The target is a YhcH/YjgK/YiaL family protein from bacteria, and the binder is a minibinder, a small helical protein.

Target sequence: MIIDKLKNASFYYGISEKIATALKYLEKTDLSEFQNGKYEIEGDDIFVIVQDYHTKPVSEGKFEAHRKYIDIQYIIKGVEKMGYTYVHNLKPSTEYDEEKDIIFLEGDGDFVTVEKGFFTIFATEDAHMPGIESKTSEYVKKAVVKIKV

Starting binder sequence: QTEIERLRARRKALFYFFLDLDYSNLGSEPDGYYQRIIALNRAFHRPLREYDALDRAGDSGASRARMGELLAEMREILRQIAPILEALVRAAAQ

This is the structural model for those sequences.
Amino acid sequence: MIIDKLKNASFYYGISEKIATALKYLEKTDLSEFQNGKYEIEGDDIFVIVQDYHTKPVSEGKFEAHRKYIDIQYIIKGVEKMGYTYVHNLKPSTEYDEEKDIIFLEGDGDFVTVEKGFFTIFATEDAHMPGIESKTSEYVKKAVVKIKV
Amino acid sequence: QTEIERLRARRKALFYFFLDLDYSNLGSEPDGYYQRIIALNRAFHRPLREYDALDRAGDSGASRARMGELLAEMREILRQIAPILEALVRAAAQ
Repeated sequence: MIIDKLKNASFYYGISEKIATALKYLEKTDLSEFQNGKYEIEGDDIFVIVQDYHTKPVSEGKFEAHRKYIDIQYIIKGVEKMGYTYVHNLKPSTEYDEEKDIIFLEGDGDFVTVEKGFFTIFATEDAHMPGIESKTSEYVKKAVVKIKV
Repeated sequence: QTEIERLRARRKALFYFFLDLDYSNLGSEPDGYYQRIIALNRAFHRPLREYDALDRAGDSGASRARMGELLAEMREILRQIAPILEALVRAAAQ
């Protein structure tokens, strides 16, 4: 699991060519005016989902993990808490959905505050619980770049 | 190499060259050039998806005519990217 400012993205280019491409896209793209939806960067290998919502209490949150894609989650506007733990610290609560590339899990993790201009990278073994309120429910606009493993 | 394969490769070459430009060395970019290239790259993926769906279907003479139109659309999009990149490279050299 990685968390940093987008202006520090160049420190992470060495992880993989696809991660570097995704970070460079975020650096050059003003996503603040994008409508919600899916935007291809490199076909199905790299794409971005733009979404917005209001943050929710941790009691309504669910841990999730992915097997086919790595997440880069970038906060365009607002602030949220994201839960994190190693996926094998949790108990699956659903079966893995092959079509949606998602599994839900139950248990505890650690939370980090992620604000405007910050990104997180969640690999396939990083269970995460995004969209959690810091103090009260707040508006968040977020980009999630999906990178095929 | 088929025309669709050449168009895929050229799109990737142009767009990745754009992404690899050193952002710190560009100073003030010309108004909207980054967003224009990003929009053109996005615009390329729609006719590509339609072309691939028609190719997989393996269908009629109407399908081949439509595929020809989609190739022309992709060629035009790539034709628009190259001069914008040249302008960005010149601006970066300032």

The effects on binding described here are predicted from structural models; none has been measured. The starting design is the first baseline, and each step tries one substitution on whichever design is the baseline at that point.

In its modelled pose, the binder meets the target through its first two helices and the loop that follows helix 1. On helix 1, Arg11 forms a salt bridge with target Glu42, Tyr16 lies against target Thr21 and Glu42, and Asp20 pairs with target Lys24. Leu19 covers Lys24, while Phe18, Tyr23 and Tyr34 gather around target Lys28. Helix 2 runs along a target strand: Ile38 sits against Tyr25 and Thr29, Asn41 hydrogen-bonds to the backbone of Ile41, and Arg49 forms a salt bridge with Glu40.

Step 1: Phe18 to Tyr

Phe18, on helix 1 of the binder, lies against target Lys28. F18Y keeps the aromatic ring and adds a hydroxyl group. True or false: F18Y would boost the binder's affinity for the target.

Prediction: False; affinity goes down, and by a large margin. The model gives no reliable placement for the variant, so its contacts can't be read. A likely reason is that the added polar group is poorly tolerated here. The baseline keeps Phe18.

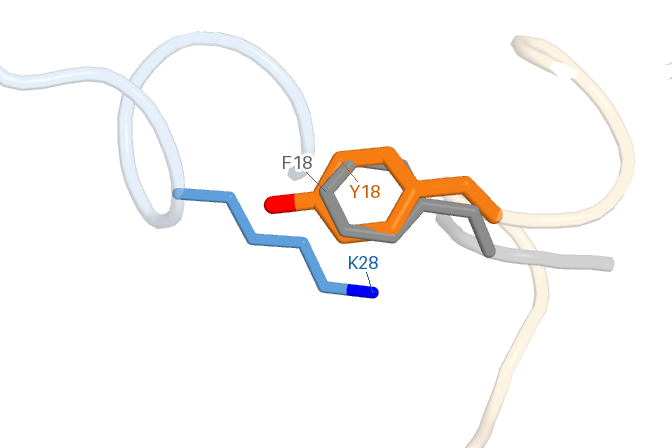
Close-up of F18Y, with the old side chain in gray, the new one in orange and target Lys28 in blue. Only one of the repeated predictions is pictured each time, with dashes for its possible hydrogen bonds; the discussion ignores those that don't recur across predictions.

Step 2: Arg11 to Tyr

Arg11, on helix 1, holds target Glu42 through a salt bridge. R11Y exchanges its positive charge for a neutral aromatic ring. Could I trouble you to assess whether R11Y turns this binder into a better or a worse binder?

Prediction: A worse binder, by a wide margin. Again the model offers no trustworthy pose. The loss of a positive charge facing Glu42 probably contributes. The baseline keeps Arg11.

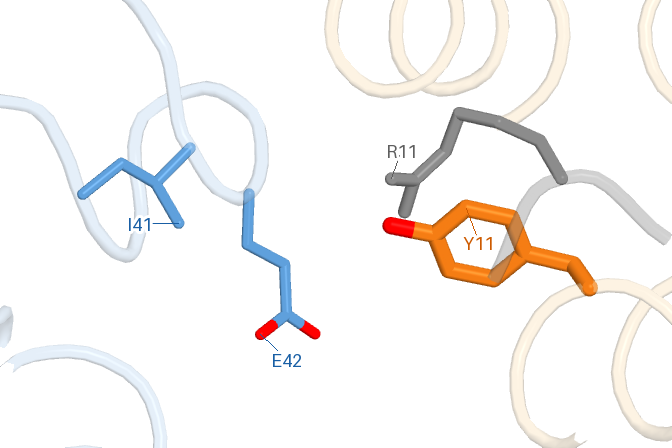
Close-up of R11Y, drawn with target residues Ile41 and Glu42.

Step 3: His45 to Phe

His45, on helix 2, sits against target Glu40, and its side chain hydrogen-bonds to the backbone of Gly43. H45F gives up that polar ring for a larger, nonpolar one. Is H45F deleterious to binding of the target?

Prediction: No; it is advantageous, a plain gain. Phe45 loses the hydrogen bond but now covers Glu40, Ile41, Glu42 and Gly43. Elsewhere, Leu19 also reaches Tyr25, and Arg42 hydrogen-bonds to the backbone of Lys38. The broader nonpolar contact likely outweighs the lost bond. H45F is carried into the baseline.

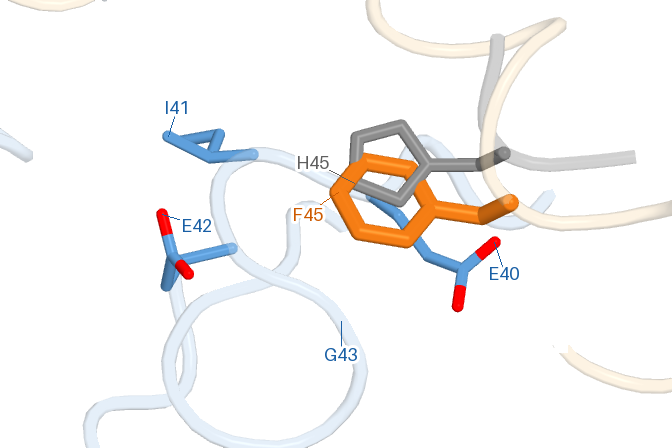
Close-up of H45F, drawn with target residues Glu40, Ile41, Glu42 and Gly43.

Step 4: Leu85 to Ile

Leu85 is on helix 3 of the binder and has no steady contact with the target. L85I swaps one nonpolar side chain for another of the same size. For binding to the target, is the L85I variant an upgrade or a downgrade?

Prediction: Neither; a sideways move. Ile85 has no steady target contact either, which probably explains why so little changes. The baseline keeps Leu85.

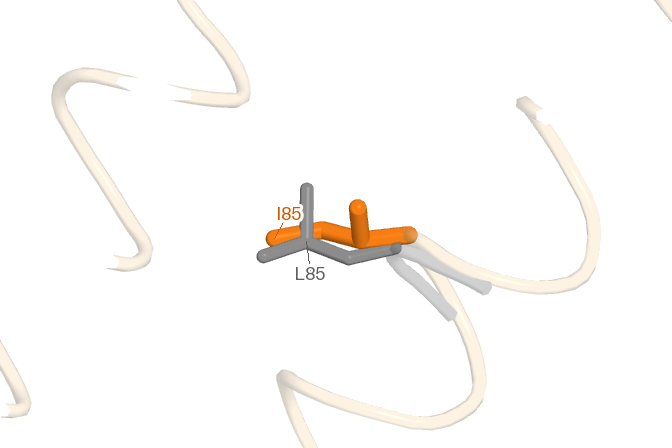
Close-up of L85I, where no target residue is close enough to be drawn.

Step 5: Phe18 to Asn

Phe18 still lies against target Lys28 in the baseline. F18N replaces the ring with a small, polar side chain. Predict the direction in which F18N shifts affinity for the target.

Prediction: Downward; affinity likely drops, and steeply. No dependable pose emerges, so the cause can only be inferred: Asn lacks the nonpolar surface of Phe. Taken with F18Y, this suggests that added polarity is unwelcome at position 18. The baseline keeps Phe18.

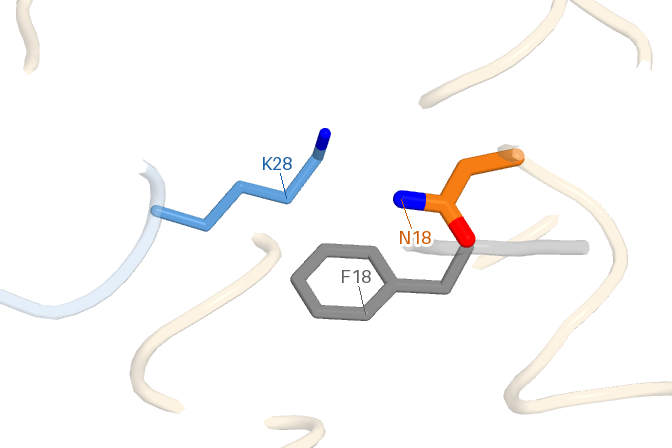
Close-up of F18N, laid onto the earlier design's pose, with target Lys28.

Step 6: Leu19 to Pro

Leu19, near the end of helix 1, sits against target Lys24 and Tyr25, and its backbone hydrogen-bonds to Lys28. L19P puts a rigid, ring-closed residue there. Is the L19P variant predicted to strengthen or weaken binding to the target?

Prediction: Predicted to weaken it, by a large amount. The model finds no convincing pose. Proline tends to disrupt helices, so the shape of this segment probably suffers. The baseline keeps Leu19.

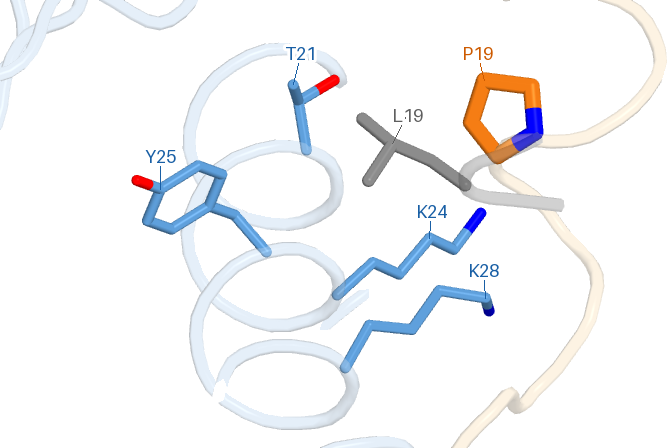
Close-up of L19P, laid onto the earlier design's pose, with target residues Thr21, Lys24, Tyr25 and Lys28.

Step 7: Arg11 to Lys

Arg11 still forms its salt bridge with target Glu42. R11K retains the positive charge on a different side chain. True or false: R11K would boost the binder's affinity for the target.

Prediction: False; affinity goes down, again by a large margin. Lys11 keeps the salt bridge, yet the backbone hydrogen bond from Leu21 to Lys28 and the one from Arg42 to the backbone of Lys38 disappear. Charge alone evidently isn't enough here, though the contacts don't show why the change at position 11 costs so much. The baseline keeps Arg11.

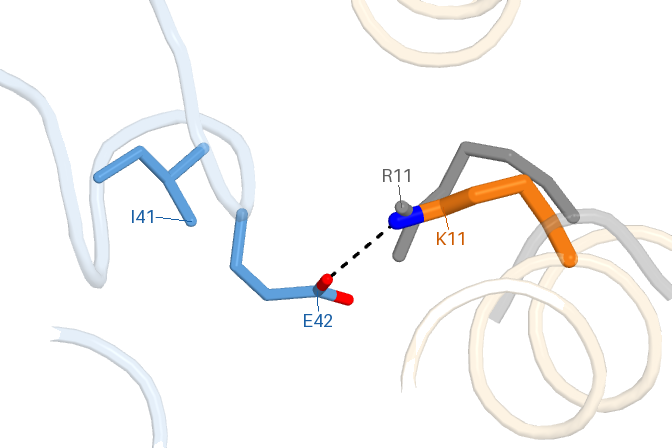
Close-up of R11K, drawn with target residues Ile41 and Glu42.

Step 8: Arg42 to His

Arg42, on helix 2, lies against target Tyr39 and hydrogen-bonds to the backbone of Lys38. R42H replaces a long, charged side chain with a compact aromatic ring that can still hydrogen-bond. Could I trouble you to assess whether R42H turns this binder into a better or a worse binder?

Prediction: A better binder, by a large margin. His42 sits against Tyr25, Tyr39 and Ile41, and hydrogen-bonds to Tyr25 and to the backbone of Glu40. Nearby, Gln35 gains contact with Asp30 and hydrogen bonds to the backbones of Lys28 and Asp30. A ring that is both aromatic and polar likely suits this mixed surface. R42H joins H45F in the baseline.

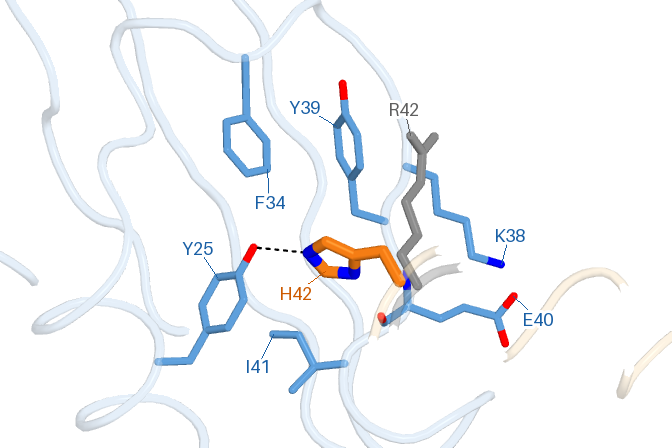
Close-up of R42H, drawn with target residues Tyr25, Phe34, Lys38, Tyr39, Glu40 and Ile41.

Step 9: Arg10 to Tyr

Arg10 is on helix 1, beside Arg11, but has no steady contact with the target. R10Y replaces its charge with an aromatic ring. Is R10Y deleterious to binding of the target?

Prediction: No, it is neutral. Tyr10 makes no steady target contact either, so the swap probably goes largely unnoticed at the interface. The baseline keeps Arg10.

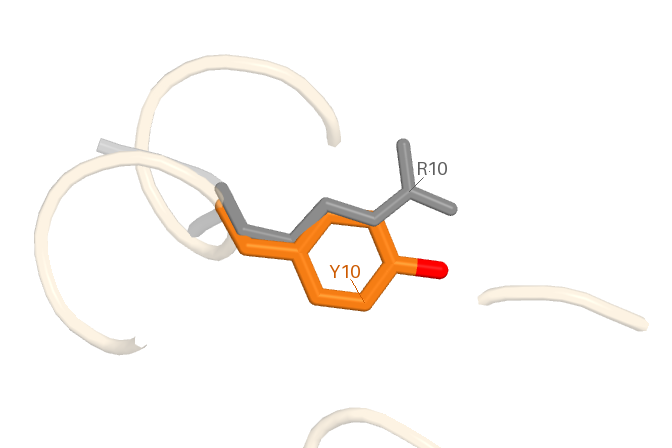
Close-up of R10Y, where no target residue is close enough to be drawn.

Step 10: Leu19 to Tyr

Leu19 covers target Lys24 and Tyr25, with its backbone hydrogen-bonded to Lys28. L19Y brings in a larger, aromatic side chain with a hydroxyl group. For binding to the target, is the L19Y variant an upgrade or a downgrade?

Prediction: A downgrade, and a large one. Tyr19 touches Thr21, Lys24 and Tyr25, but the backbone bond to Lys28 is gone and Tyr16 no longer rests against Glu42. The bulkier side chain probably disturbs the fit around it. The baseline keeps Leu19.

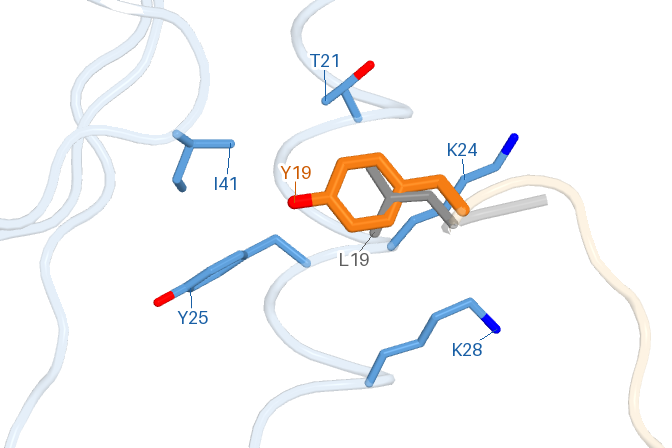
Close-up of L19Y, drawn with target residues Thr21, Lys24, Tyr25, Lys28 and Ile41.

Step 11: Leu19 to Phe

The same Leu19 contacts are at stake. L19F is also larger and aromatic, but has no hydroxyl group. Predict the direction in which L19F shifts affinity for the target.

Prediction: Downward; affinity likely drops, by a large amount. Phe19 reaches Thr21, Lys24, Tyr25 and Lys28, yet the backbone hydrogen bond to Lys28 is lost, as with L19Y. Size is the likely problem, since removing the hydroxyl doesn't rescue the variant. The baseline keeps Leu19.

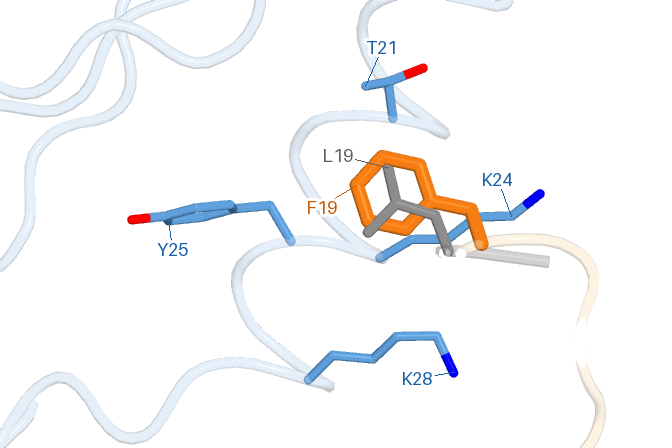
Close-up of L19F, drawn with target residues Thr21, Lys24, Tyr25 and Lys28.

Step 12: Asn41 to Leu

Asn41, on helix 2, uses its side chain to hydrogen-bond to the backbone of target Ile41. N41L gives a side chain of similar size that is nonpolar. Is the N41L variant predicted to strengthen or weaken binding to the target?

Prediction: Predicted to weaken it, strongly. Leu41 has no steady target contact. Arg11 gains a hydrogen bond to the backbone of Ile41, and Phe15 now touches Thr21 and Ile41, but these don't make up the difference. The likely reason is that Leu's side chain cannot hydrogen-bond. The baseline keeps Asn41.

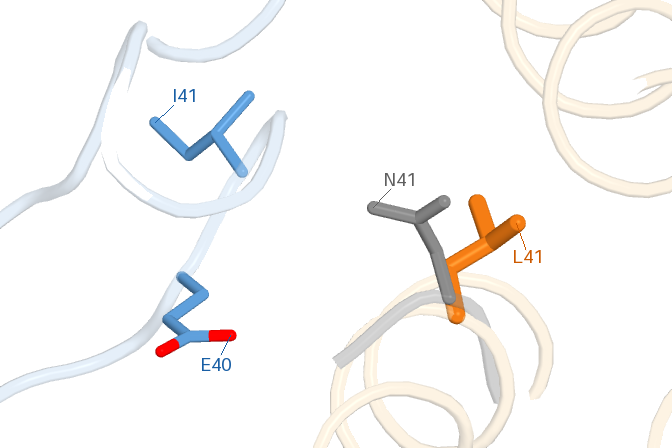
Close-up of N41L, drawn with target residues Glu40 and Ile41.

Step 13: Ile38 to Gln

Ile38, on helix 2, nestles against target Tyr25, Lys28 and Thr29. I38Q replaces this nonpolar side chain with a polar one. True or false: I38Q would boost the binder's affinity for the target.

Prediction: False; affinity goes down, by a large margin. Gln38 still meets Tyr25 and Thr29 and adds a hydrogen bond to Thr29, while Phe15 gains contact with Tyr25. However, Gln38 no longer touches Lys28, and Gln35 loses its contacts with Lys28 and Asp30. A nonpolar side chain probably suits this spot better. The baseline keeps Ile38.

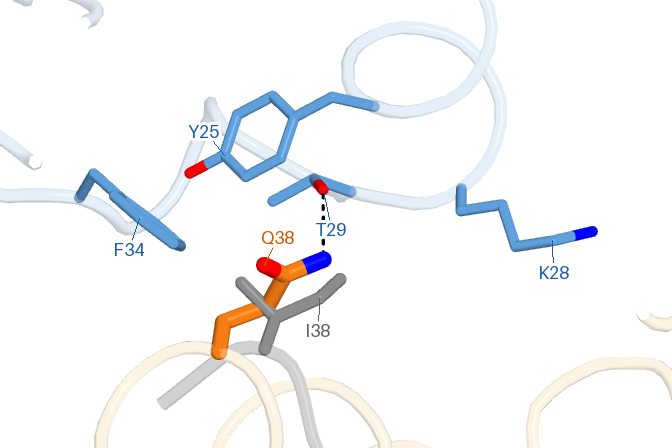
Close-up of I38Q, drawn with target residues Tyr25, Lys28, Thr29 and Phe34.

Step 14: Arg49 to Phe

Arg49, on helix 2, forms a salt bridge with target Glu40. R49F trades the charge for a nonpolar ring. Could I trouble you to assess whether R49F turns this binder into a better or a worse binder?

Prediction: A worse binder, by a wide margin. Phe49 lies against Glu40 and Gly43 but cannot pair with Glu40's negative charge, a likely cause of the drop. The Gln35 contacts with Lys28 and Asp30 vanish as well. The baseline keeps Arg49.

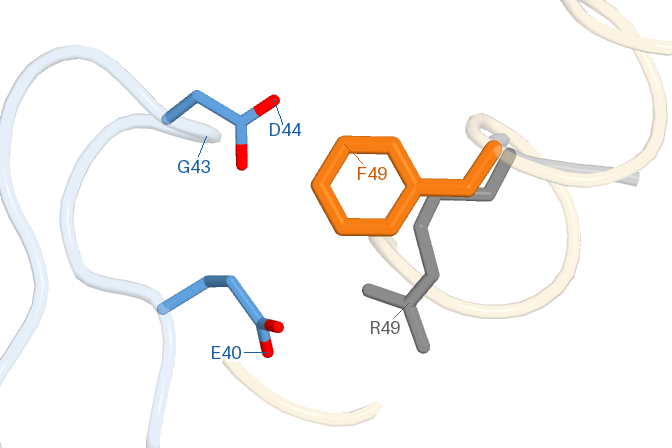
Close-up of R49F, drawn with target residues Glu40, Gly43 and Asp44.

Step 15: Leu21 to Phe

Leu21 is in the loop after helix 1, and its backbone hydrogen-bonds to target Lys28. L21F puts a larger, aromatic side chain there. Is L21F deleterious to binding of the target?

Prediction: No; it is advantageous, a plain gain. Phe21 only grazes Lys28, and the backbone hydrogen bond is no longer seen. The contacts therefore don't explain the improvement. L21F joins H45F and R42H in the baseline.

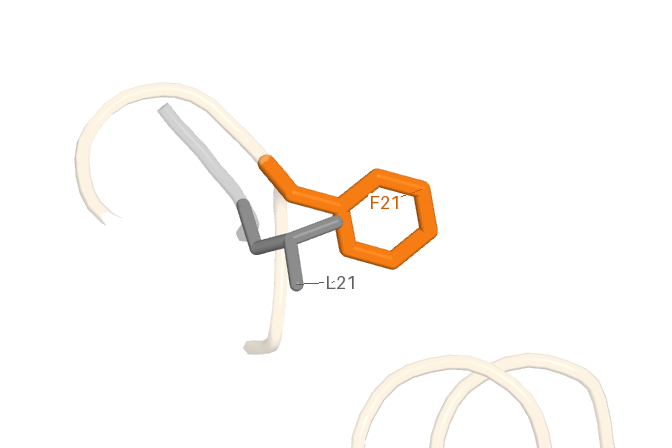
Close-up of L21F, where no target residue is close enough to be drawn.

What this target wants from a binder

The best design overall is the one that carries H45F, R42H and L21F. It is predicted to bind far better than the starting design, through a confidently modelled interface.

Final binder sequence: QTEIERLRARRKALFYFFLDFDYSNLGSEPDGYYQRIIALNHAFFRPLREYDALDRAGDSGASRARMGELLAEMREILRQIAPILEALVRAAAQ

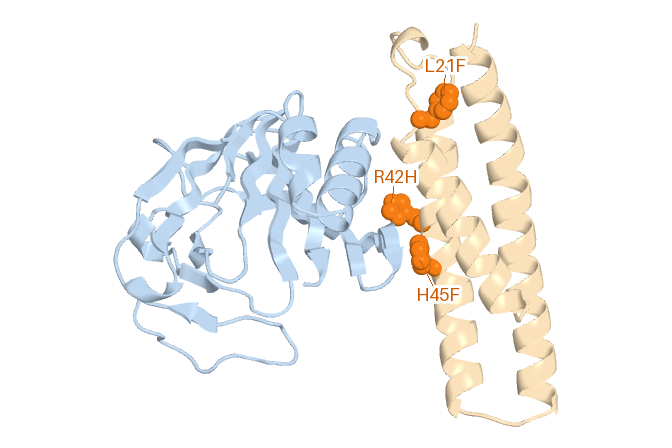
The whole final complex, with the target in pale blue, the binder in pale orange and the side chains that differ from the start as orange spheres.

The predictions favor matching charge at the edges of the site. Arg11 faces Glu42 and Arg49 faces Glu40, and replacing either is costly; at position 11 even Lys falls short. Asp20 pairs with Lys24, but no step tests it.

Between these charges, the predictions favor nonpolar side chains of the right size. Position 18 prefers Phe to Tyr or Asn, and position 38 prefers Ile to Gln. Position 19 wants Leu: Pro, Tyr and Phe all lose heavily. Position 45 gains from Phe, which spreads over the strand from Glu40 to Gly43.

Polar side chains earn their place where they meet the target's backbone. Asn41 does this at Ile41, and His42 does it at Glu40 while also contacting Tyr25 and Tyr39. Phe at position 21 helps for reasons the contacts leave open.

What to avoid, on these predictions, is adding polarity at positions 18 or 38, bulk or proline at 19, or a nonpolar side chain at 41 or 49. Substitutions at positions 10 and 85, away from the target, change little.